A minibinder against a Streptomyces NLP/P60 family protein

The target was an NLP/P60 family protein from Streptomyces, or possibly one domain of it: MRSSAGAVGPMQFLPSTFKAYAHPVPPGGKNPPTPWDPVDAVHAAARLLCANGARNGKNLRRAIWHYNHSDAYVTQVLTIADRYAAAAPAPTGAAVKAVAFARAQLGTPYVWGGDGPAEGGFDCSGLTQAAYNAAGIPIPRVAQAQYDRGPRLPKGAQLASGDLLFFGTSPRDITHVSLYTGHGQTIDAPRPGAVVREGPANTDAPSFQGATRPAVPGGGVR

The starting binder had 65 residues: MLTEEDKERLRRRYPGVDADEIARYFRLALEAAPYASREERIAIVIVMEQYAQFEAEAARRRRRR

Here is the predicted structure of the unmutated complex.
């Protein structure tokens, strides 16, 4: 909720600076840009940091220090910012297409060896292959091969919509794959007798063997 | 996405702030952070801190009226 306390945007520290650095409007920003929008504010502040000499790295600590006059603050900011490098990325166009395909399949029967409508349904890796085919990114047919192809996400990386989640007894014994749709949820073809369904991501299960992100290398919207 | 540790740090530093609302307000910026430059990731932290400080200060002023 936005209270009267939140009426002034994140640019409280430098209102005139926003005007100087607001353009070009970033992806996800407003038209016209506004200091009350987090995306617009962040991009203007990043441009300010670059203008103040943060670009070559050796002035970076001084640029940050300006905002709070504390070496402890600078260290904290840098530590947190580096952790955000592992944050989940925004979905790509290919990831959006793959998820949209999988949603259209909700209720479709699980069929062992199933590649889609011609087979009467999907198995787990048949669904994920079909979803990424619809997105223009071919991936292997079987779950083990999809896992092995990668690109594998590093341990601790944030999941993004479109990621593939893999399960099994070891990295060499992958028995299931699901498509992550965000917010801790997946779509999968789970087992014989079931249908394509939404469910929890289960990434804390002992069987979880990691994730891949097929959309990243070629997944941008054109 | 902010970790629970990140949210607790904001609450300690800016008493009375709704850290869950801040995480939602900056969600698009946080989701973009892995594709962002280091300067952009630094900007996310600084801008969220400025916003949290502003929210906490404005809440104190509203209570004093």
């Amino acid at each position: 909720m936005r209270s009267s306390a939140g009426a002034v945007g994140p640019m409280q520290f430098l209102p005139s600076t926003f005007k100087a650095y607001a353009h070009p409007v970033p992806p996800g920003g407003k038209n016209p840009p506004t200091p009350w929008d987090p995306v617009d504010a962040v991009h203007a502040a990043a441009r300010l940091l670059c203008a103040n000499g943060a670009r070559n790295g050796k002035n970076l600590r001084r640029a940050i220090w300006h905002y709070n006059h504390s070496d402890a603050y600078v260290t904290q900011v840098l530590t947190i910012a580096d952790r955000y490098a592992a944050a989940a990325p925004a979905p790509t166009g290919a990831a959006v297409k793959a998820v949209a395909f999988a949603r259209a399949q909700l209720g479709t029967p699980y069929v062992w060896g199933g590649d889609g409508p011609a087979e009467g349904g999907f198995d787990c890796s048949g669904l994920t292959q079909a979803a990424y085919n619809a997105a223009g990114i071919p991936i292997p047919r079987v779950a083990q091969a999809q896992y092995d192809r990668g690109p594998r996400l590093p341990k601790g990386a944030q999941l993004a919509s479109g990621d593939l989640l893999f399960f099994g007894t070891s990295p060499r014994d992958i028995t299931h794959v699901s498509l992550y749709t965000g917010h801790g949820q997946t779509i999968d073809a789970p087992r014989p007798g079931a249908v394509v369904r939404e469910g929890p991501a289960n990434t804390d299960a002992p069987s979880f063997q990691g994730a891949t992100r097929p959309a990243v290398p070629g997944g941008g919207v054109r | 996405m902010l970790t629970e540790e990140d949210k607790e740090r904001l609450r300690r530093r800016y008493p009375g702030v709704d850290a869950d609302e801040i995480a939602r307000y900056f969600r698009l910026a946080l989701e973009a952070a892995p594709y962002a430059s280091r300067e952009e990731r630094i900007a996310i932290v600084i801008v969220m801190e400025q916003y949290a400080q502003f929210e906490a200060e404005a809440a104190r002023r509203r209570r004093r009226r």

The site was largely helical and hydrophobic. Helix 3 of the binder lay between target V42, A46 and L49 on one side and V77, I80, A81 and Y84 on the other, while salt bridges reached target D82 and R83. All structures came from models, and the effects on binding were computed from their interfaces, not measured. Each variant was made from, and compared with, the best design so far, called the working design.

Variant 1. E49P+E55K replaced two glutamates in binder helix 3; the first grazed target Y73 and the second had no steady partner. The variant came out far behind in the prediction. No reliable pose emerged, plausibly because proline disrupted the main binding helix, although the charge reversal may have contributed.

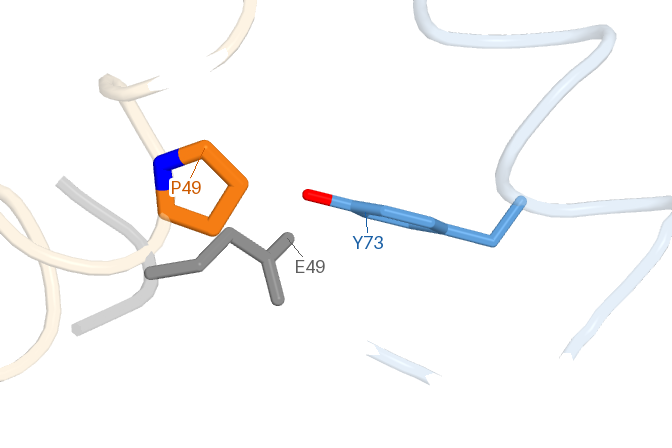
E49P is shown near target Y73, with the old side chain gray, the new one orange and the target's residues blue. Throughout, dashed lines are the polar contacts of just the one model drawn; the text follows the consensus of the predictions, so the two can differ.

Variant 2. In Y25F+I42V, the original tyrosine touched target P38 and hydrogen-bonded to the W36 backbone, while the isoleucine sat among target L49, L60, I64 and L78. Predicted binding hardly changed, and the working design stayed. Phenylalanine kept the proline contact without the hydrogen bond, and valine exchanged target L78 for V77, suggesting that this pocket accepted a smaller branched residue.

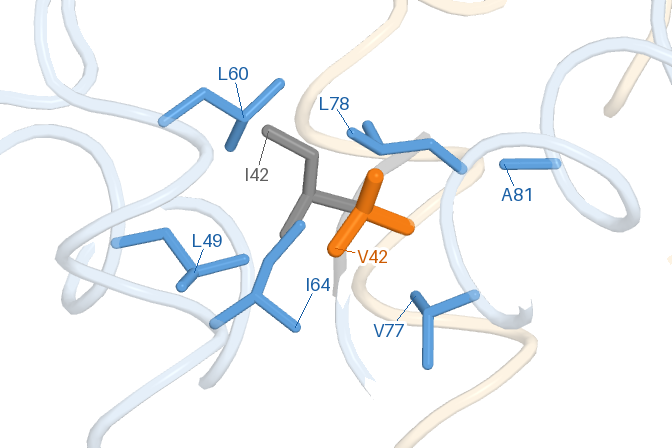
I42V is shown among target L49, L60, I64, V77 and L78.

Variant 3. Y25L+E39L replaced the same tyrosine and a helix 3 glutamate resting against target C50. The predicted effect was neutral, and neither replacement was kept. In a shifted pose, binder L25 only brushed target P38, while binder L39 preserved the cysteine contact, which apparently needed no charge.

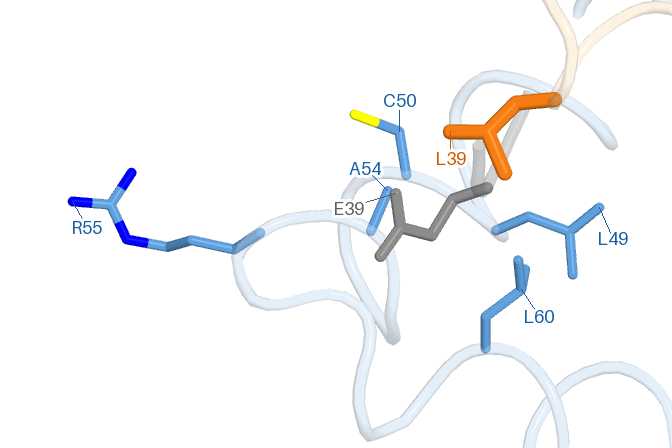
E39L appears with target L49, C50, A54, R55 and L60.

Variant 4. E31L+I44G changed a helix 2 glutamate with no steady contact and a helix 3 isoleucine lying against target V42 and Y84. This variant was expected to be a much weaker binder and was dropped. The pose moved, leaving the leucine grazing target Y84 and V221 and the glycine grazing A46. Glycine probably cost both packing and helix stability, though it was not tested alone.

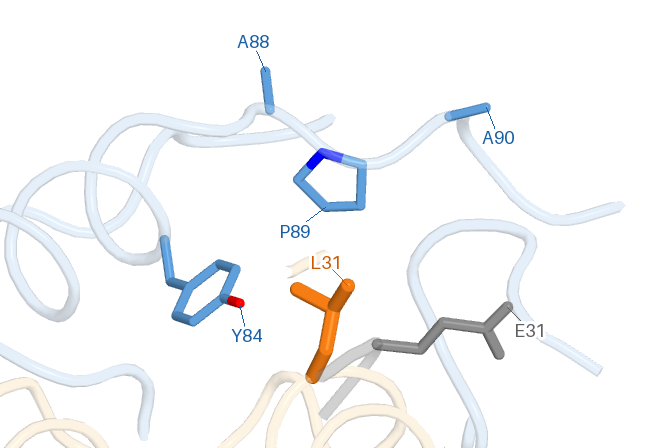
E31L is drawn beside target Y84, A88, P89 and A90.

Variant 5. Y35F+E40I altered a loop tyrosine that lightly touched target P89, T92, R213 and V216, and a helix 3 glutamate next to target A46. The pair was predicted to improve binding and entered the working design. As the pose shifted, binder F35 had no steady partner, binder I40 met target H43, and binder Y25 reached target P10. Removing a charge beside the hydrophobic face may have helped, but the two replacements could not be separated.

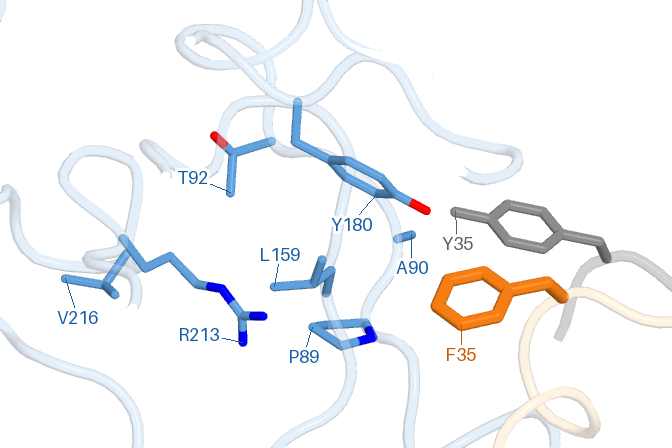
Y35F is shown with target P89, T92, R213 and V216.

Variant 6. Before A29V+P34T, the helix 2 alanine skimmed target V39 and V42, and the loop proline skimmed Y84, A88 and Q158. The variant came out level in the prediction and was set aside. Valine settled against both target valines, and threonine hydrogen-bonded to the target Y84 backbone. The contacts did not explain the lack of benefit.

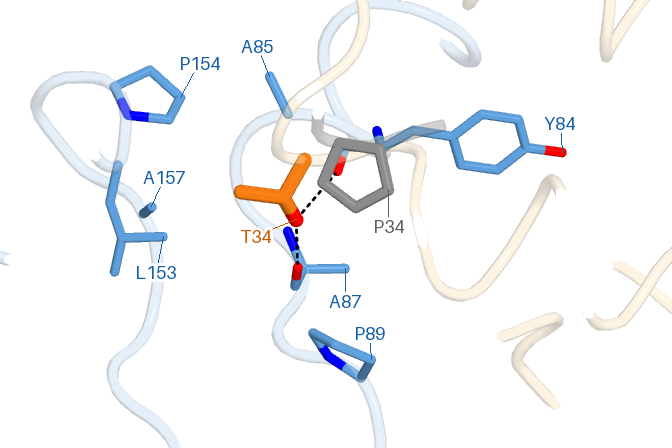
P34T appears near target Y84, A85, A87 and P89.

Variant 7. Y25R+I42V replaced the tyrosine at target P10, W36 and P38 and the isoleucine at target L60, I64 and L78. Expected affinity was about the same, so the working design stood. With the pose shifted, arginine only grazed target P38, while valine again occupied the hydrophobic pocket. The tyrosine's ring and hydrogen bond both seemed dispensable.

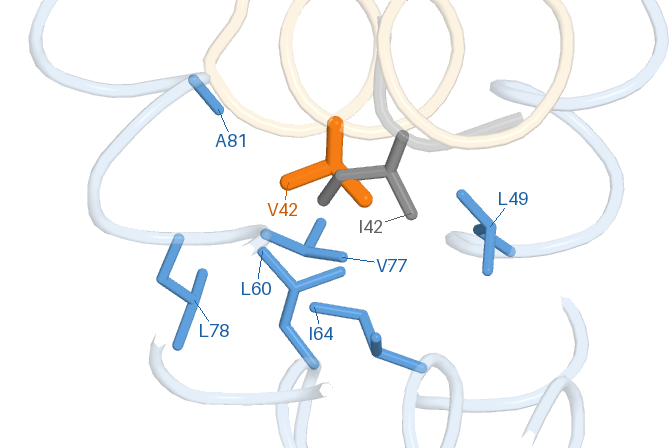
I42V is drawn with target L49, L60, I64, V77 and L78.

Variant 8. L2A+E49R changed two lightly engaged residues, an N-terminal leucine near target Y84 and the glutamate near target Y73 and Q76. The predicted effect was strongly negative, and both were discarded. The binder could not be placed with confidence. A long, positive side chain may have suited binder position 49 poorly, although loss of the leucine could also have mattered.

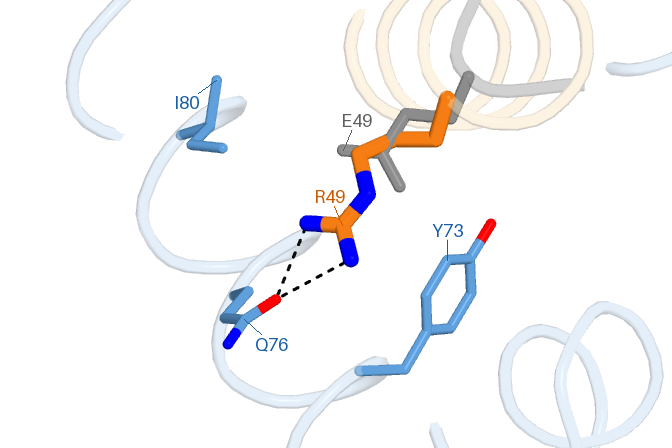
E49R is shown beside target Y73, Q76 and I80.

Variant 9. R41K+E49W replaced that glutamate again, along with a helix 3 arginine that lay against target A81, Y84 and A85 and hydrogen-bonded to the A81 backbone. The pair was predicted to impair binding severely and was not retained. No dependable pose was found. Tryptophan may have been too bulky, and lysine may have failed to reproduce the arginine's contacts.

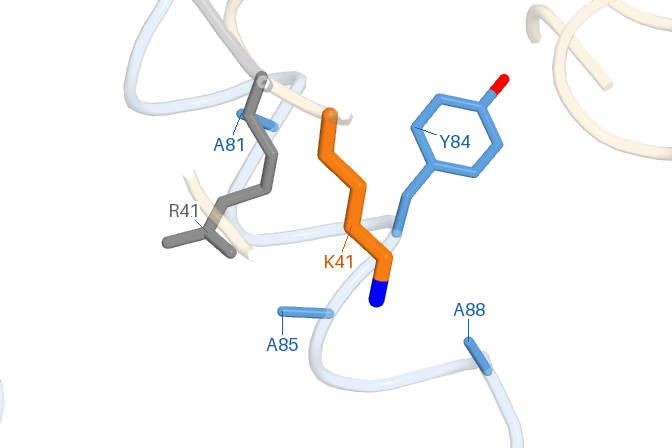
R41K appears with target A81, Y84, A85 and A88.

Variant 10. F35N+E49D+Q50K+Y51F changed the unengaged loop phenylalanine and three helix 3 residues: the glutamate grazing target Y73 and Q76, a glutamine on target M11 and a tyrosine on target P10. The variant came out ahead in the prediction and became the working design. Aspartate packed against target Y73 and hydrogen-bonded to it, asparagine brushed target Q158, and the other two kept their predecessors' partners. The shorter acid may have positioned its carboxylate better, but its contribution was not isolated.

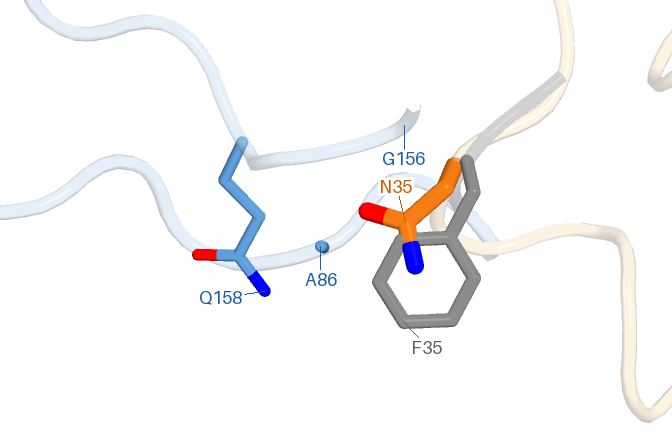
F35N is shown near target A86, G156 and Q158, with the old binder laid onto the new pose.

Variant 11. A29V+V47T involved the alanine skimming target V39 and V42 and a helix 3 valine against target P10, M11 and V42. Predicted affinity was essentially unchanged, and neither was adopted. The new valine again met both target valines, and threonine retained all the old partners at its position, probably because its branched shape resembles valine's.

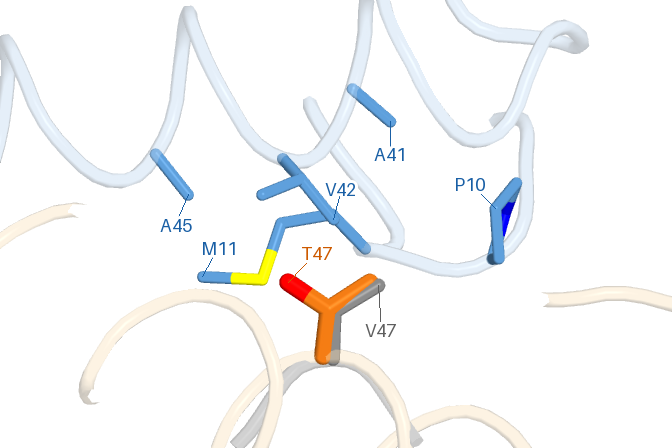
V47T is drawn among target P10, M11, A41, V42 and A45.

Variant 12. R13K+Y25K replaced a helix 1 arginine resting on target Y73 and the tyrosine at target P10, W36 and P38. The prediction showed little difference, leaving the working design in place. Both lysines made only glancing contacts in a shifted pose. New helix 3 packing against target W36, A41 and V77 may have offset the losses.

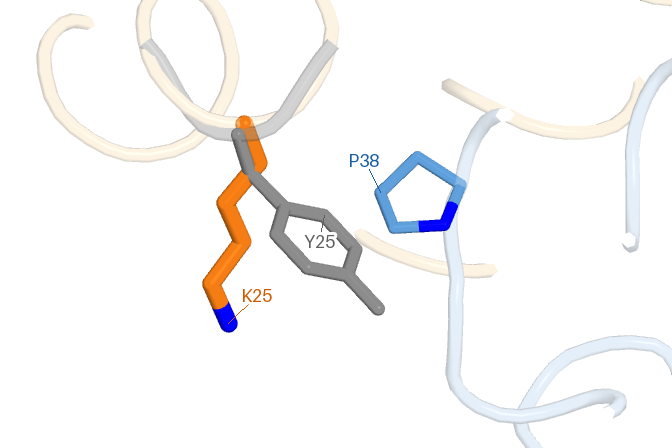
Y25K appears beside target P38, with the old binder laid onto the new pose.

Variant 13. In P34W+K50Y, the original loop proline lightly touched target Y84 and A85, and the lysine lay on target M11. The variant was expected to be a weaker binder and was rejected. Tryptophan reached target L153, P154 and V216, while the new tyrosine met target P10, which binder Y25 and V47 lost. The large rings may have disturbed existing packing, although the contacts gave no clear explanation.

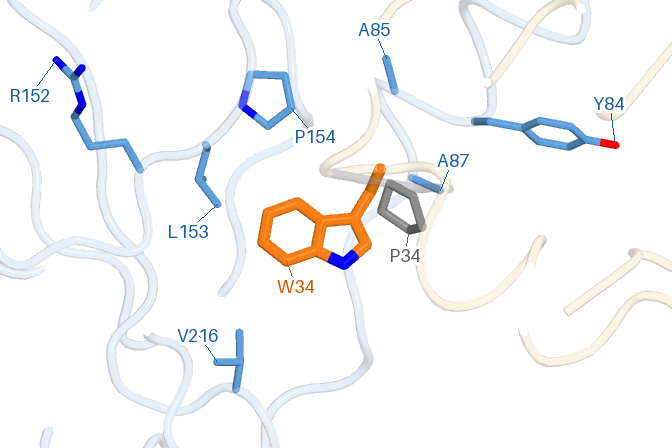
P34W is shown with target Y84, L153, P154 and V216, with the old binder superimposed on the new pose.

Variant 14. Y25F+F51Y removed the hydroxyl bonded to the target W36 backbone and restored one on the ring touching target P10. The predicted effect was negligible, and the working design remained. Binder F25 held target P10 and P38, while binder Y51 touched target M1 and P10 and made a backbone-to-backbone hydrogen bond with the latter. Either ring appeared adequate at both positions.

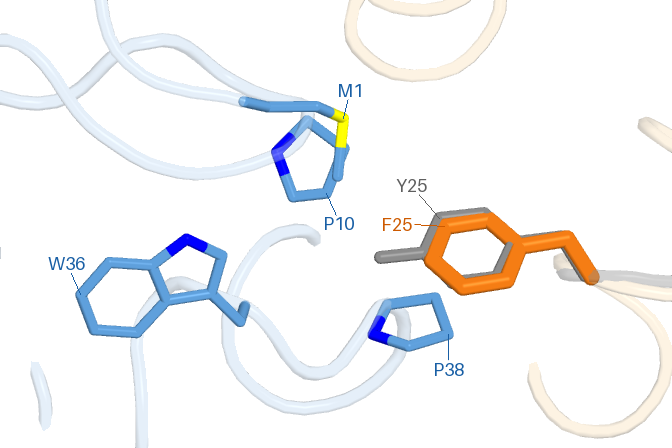
Y25F is drawn near target M1, P10, W36 and P38, with the old binder laid onto the new pose.

Variant 15. D6M+A43Y+V45E+F54Y replaced a helix 1 aspartate paired with target R83 and three helix 3 residues. Of these, alanine faced target V42, A45 and A46, valine faced target V77, I80, A81 and Y84, and phenylalanine grazed target M1. The set was expected to reduce affinity sharply and was dropped. It yielded no trustworthy pose. Crowding at binder position 43, a buried charge at 45 and the lost salt bridge were all plausible causes.

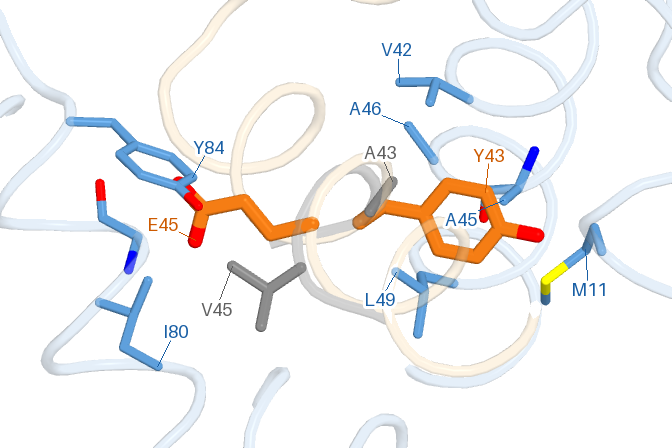
A43Y and V45E appear with target V42, A46, I80 and Y84, with the variant laid onto the earlier design's pose.

Variant 16. R9L+A29G changed a helix 1 arginine that hydrogen-bonded to target Q76 and lay along Q76 and I80, together with the alanine near target V39 and V42. The variant came out behind in the prediction and was not kept. Leucine retained only the packing on target Q76, and glycine had no steady contact. Lost reach, a more flexible helix 2, or both could have been responsible.

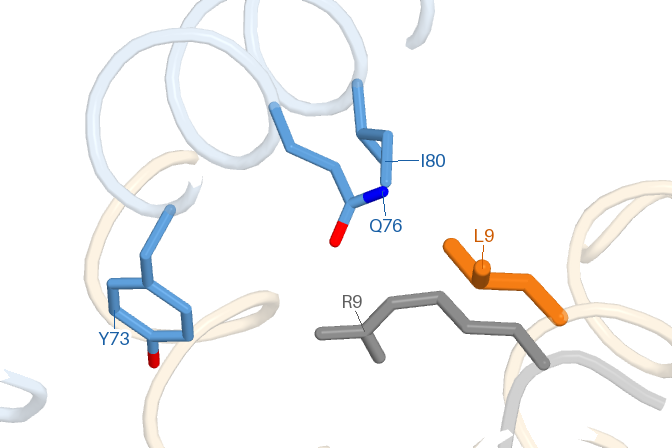
R9L is shown beside target Y73, Q76 and I80.

Variant 17. S37R+R38H+I42F+D49G replaced an unengaged loop serine, the arginine paired with target D82, the isoleucine in the hydrophobic pocket and the aspartate bonded to target Y73. The combination was predicted to impair binding greatly and was discarded. No pose could be assigned reliably. Phenylalanine may have overfilled the pocket, while histidine and glycine probably gave up polar contacts.

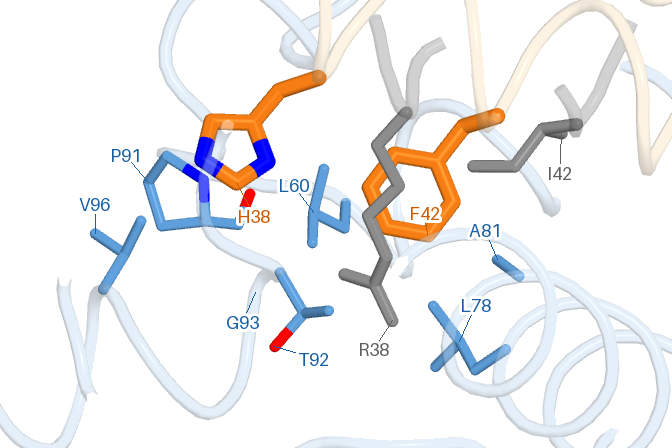
I42F and R38H are drawn with target L60, L78, A81 and P91.

Variant 18. Y25R+F54R replaced the tyrosine at target P10, W36 and P38 and the helix 3 phenylalanine grazing target M1. The variant was expected to bind about as well and was not carried forward. Binder R25 only brushed target W36 and P38, while binder R54 lay against target P10 and W36, perhaps compensating on the same patch.

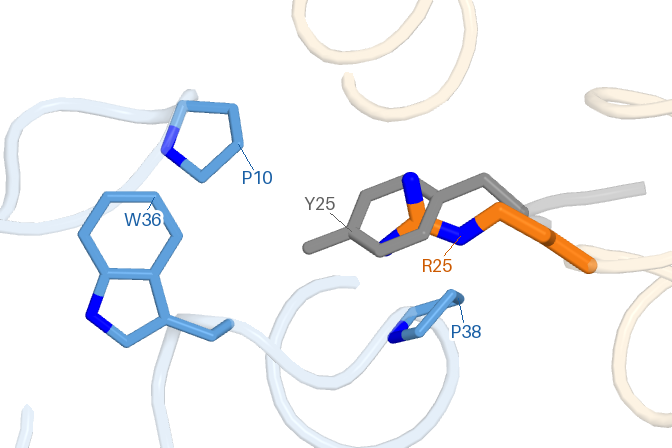
Y25R appears near target P10, W36 and P38.

The best design overall was variant 10, which differed from the start by Y35N+E40I+E49D+Q50K+Y51F. It came out far ahead of the start in the prediction, with a confidently modelled interface.

Its sequence was: MLTEEDKERLRRRYPGVDADEIARYFRLALEAAPNASREIRIAIVIVMDKFAQFEAEAARRRRRR

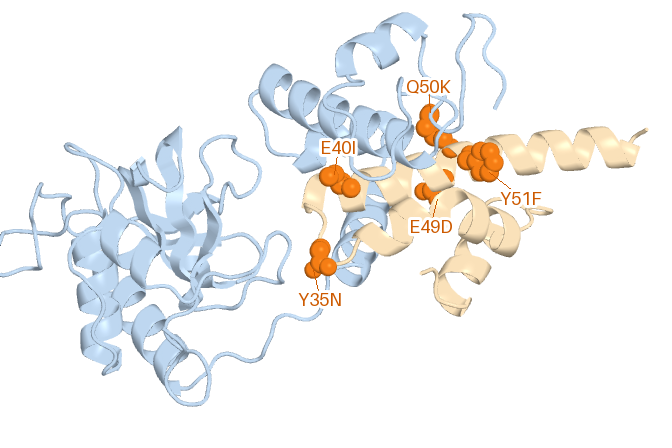
The final complex shows the target in pale blue and the binder in pale orange, with side chains that differ from the start as orange spheres.

For this target, the predictions favored an intact helix 3 with a compact hydrophobic face. Binder I42 occupied the pocket of target L49, L60, I64, V77 and L78, where valine also served. Small A43 and branched I44, V45, I46 and V47 completed the binder's face, with threonine tolerated at 47. The favored design also placed isoleucine at binder position 40, against target H43 and A46, and aspartate at 49, bonded to target Y73, though both arrived with other replacements.

Around this core, the preferred arrangement kept binder D6 opposite target R83, binder R9 at target Q76, and binder R38 and R41 opposite target D82. Binder position 25 accepted aromatic, aliphatic and basic residues, and 51 accepted phenylalanine or tyrosine. On the evidence of combined replacements, the predictions disfavored large rings at binder positions 42 and 43, charge at 45, glycine at 44, and proline, glycine, arginine or tryptophan at 49, along with the pairs P34W+K50Y and R9L+A29G.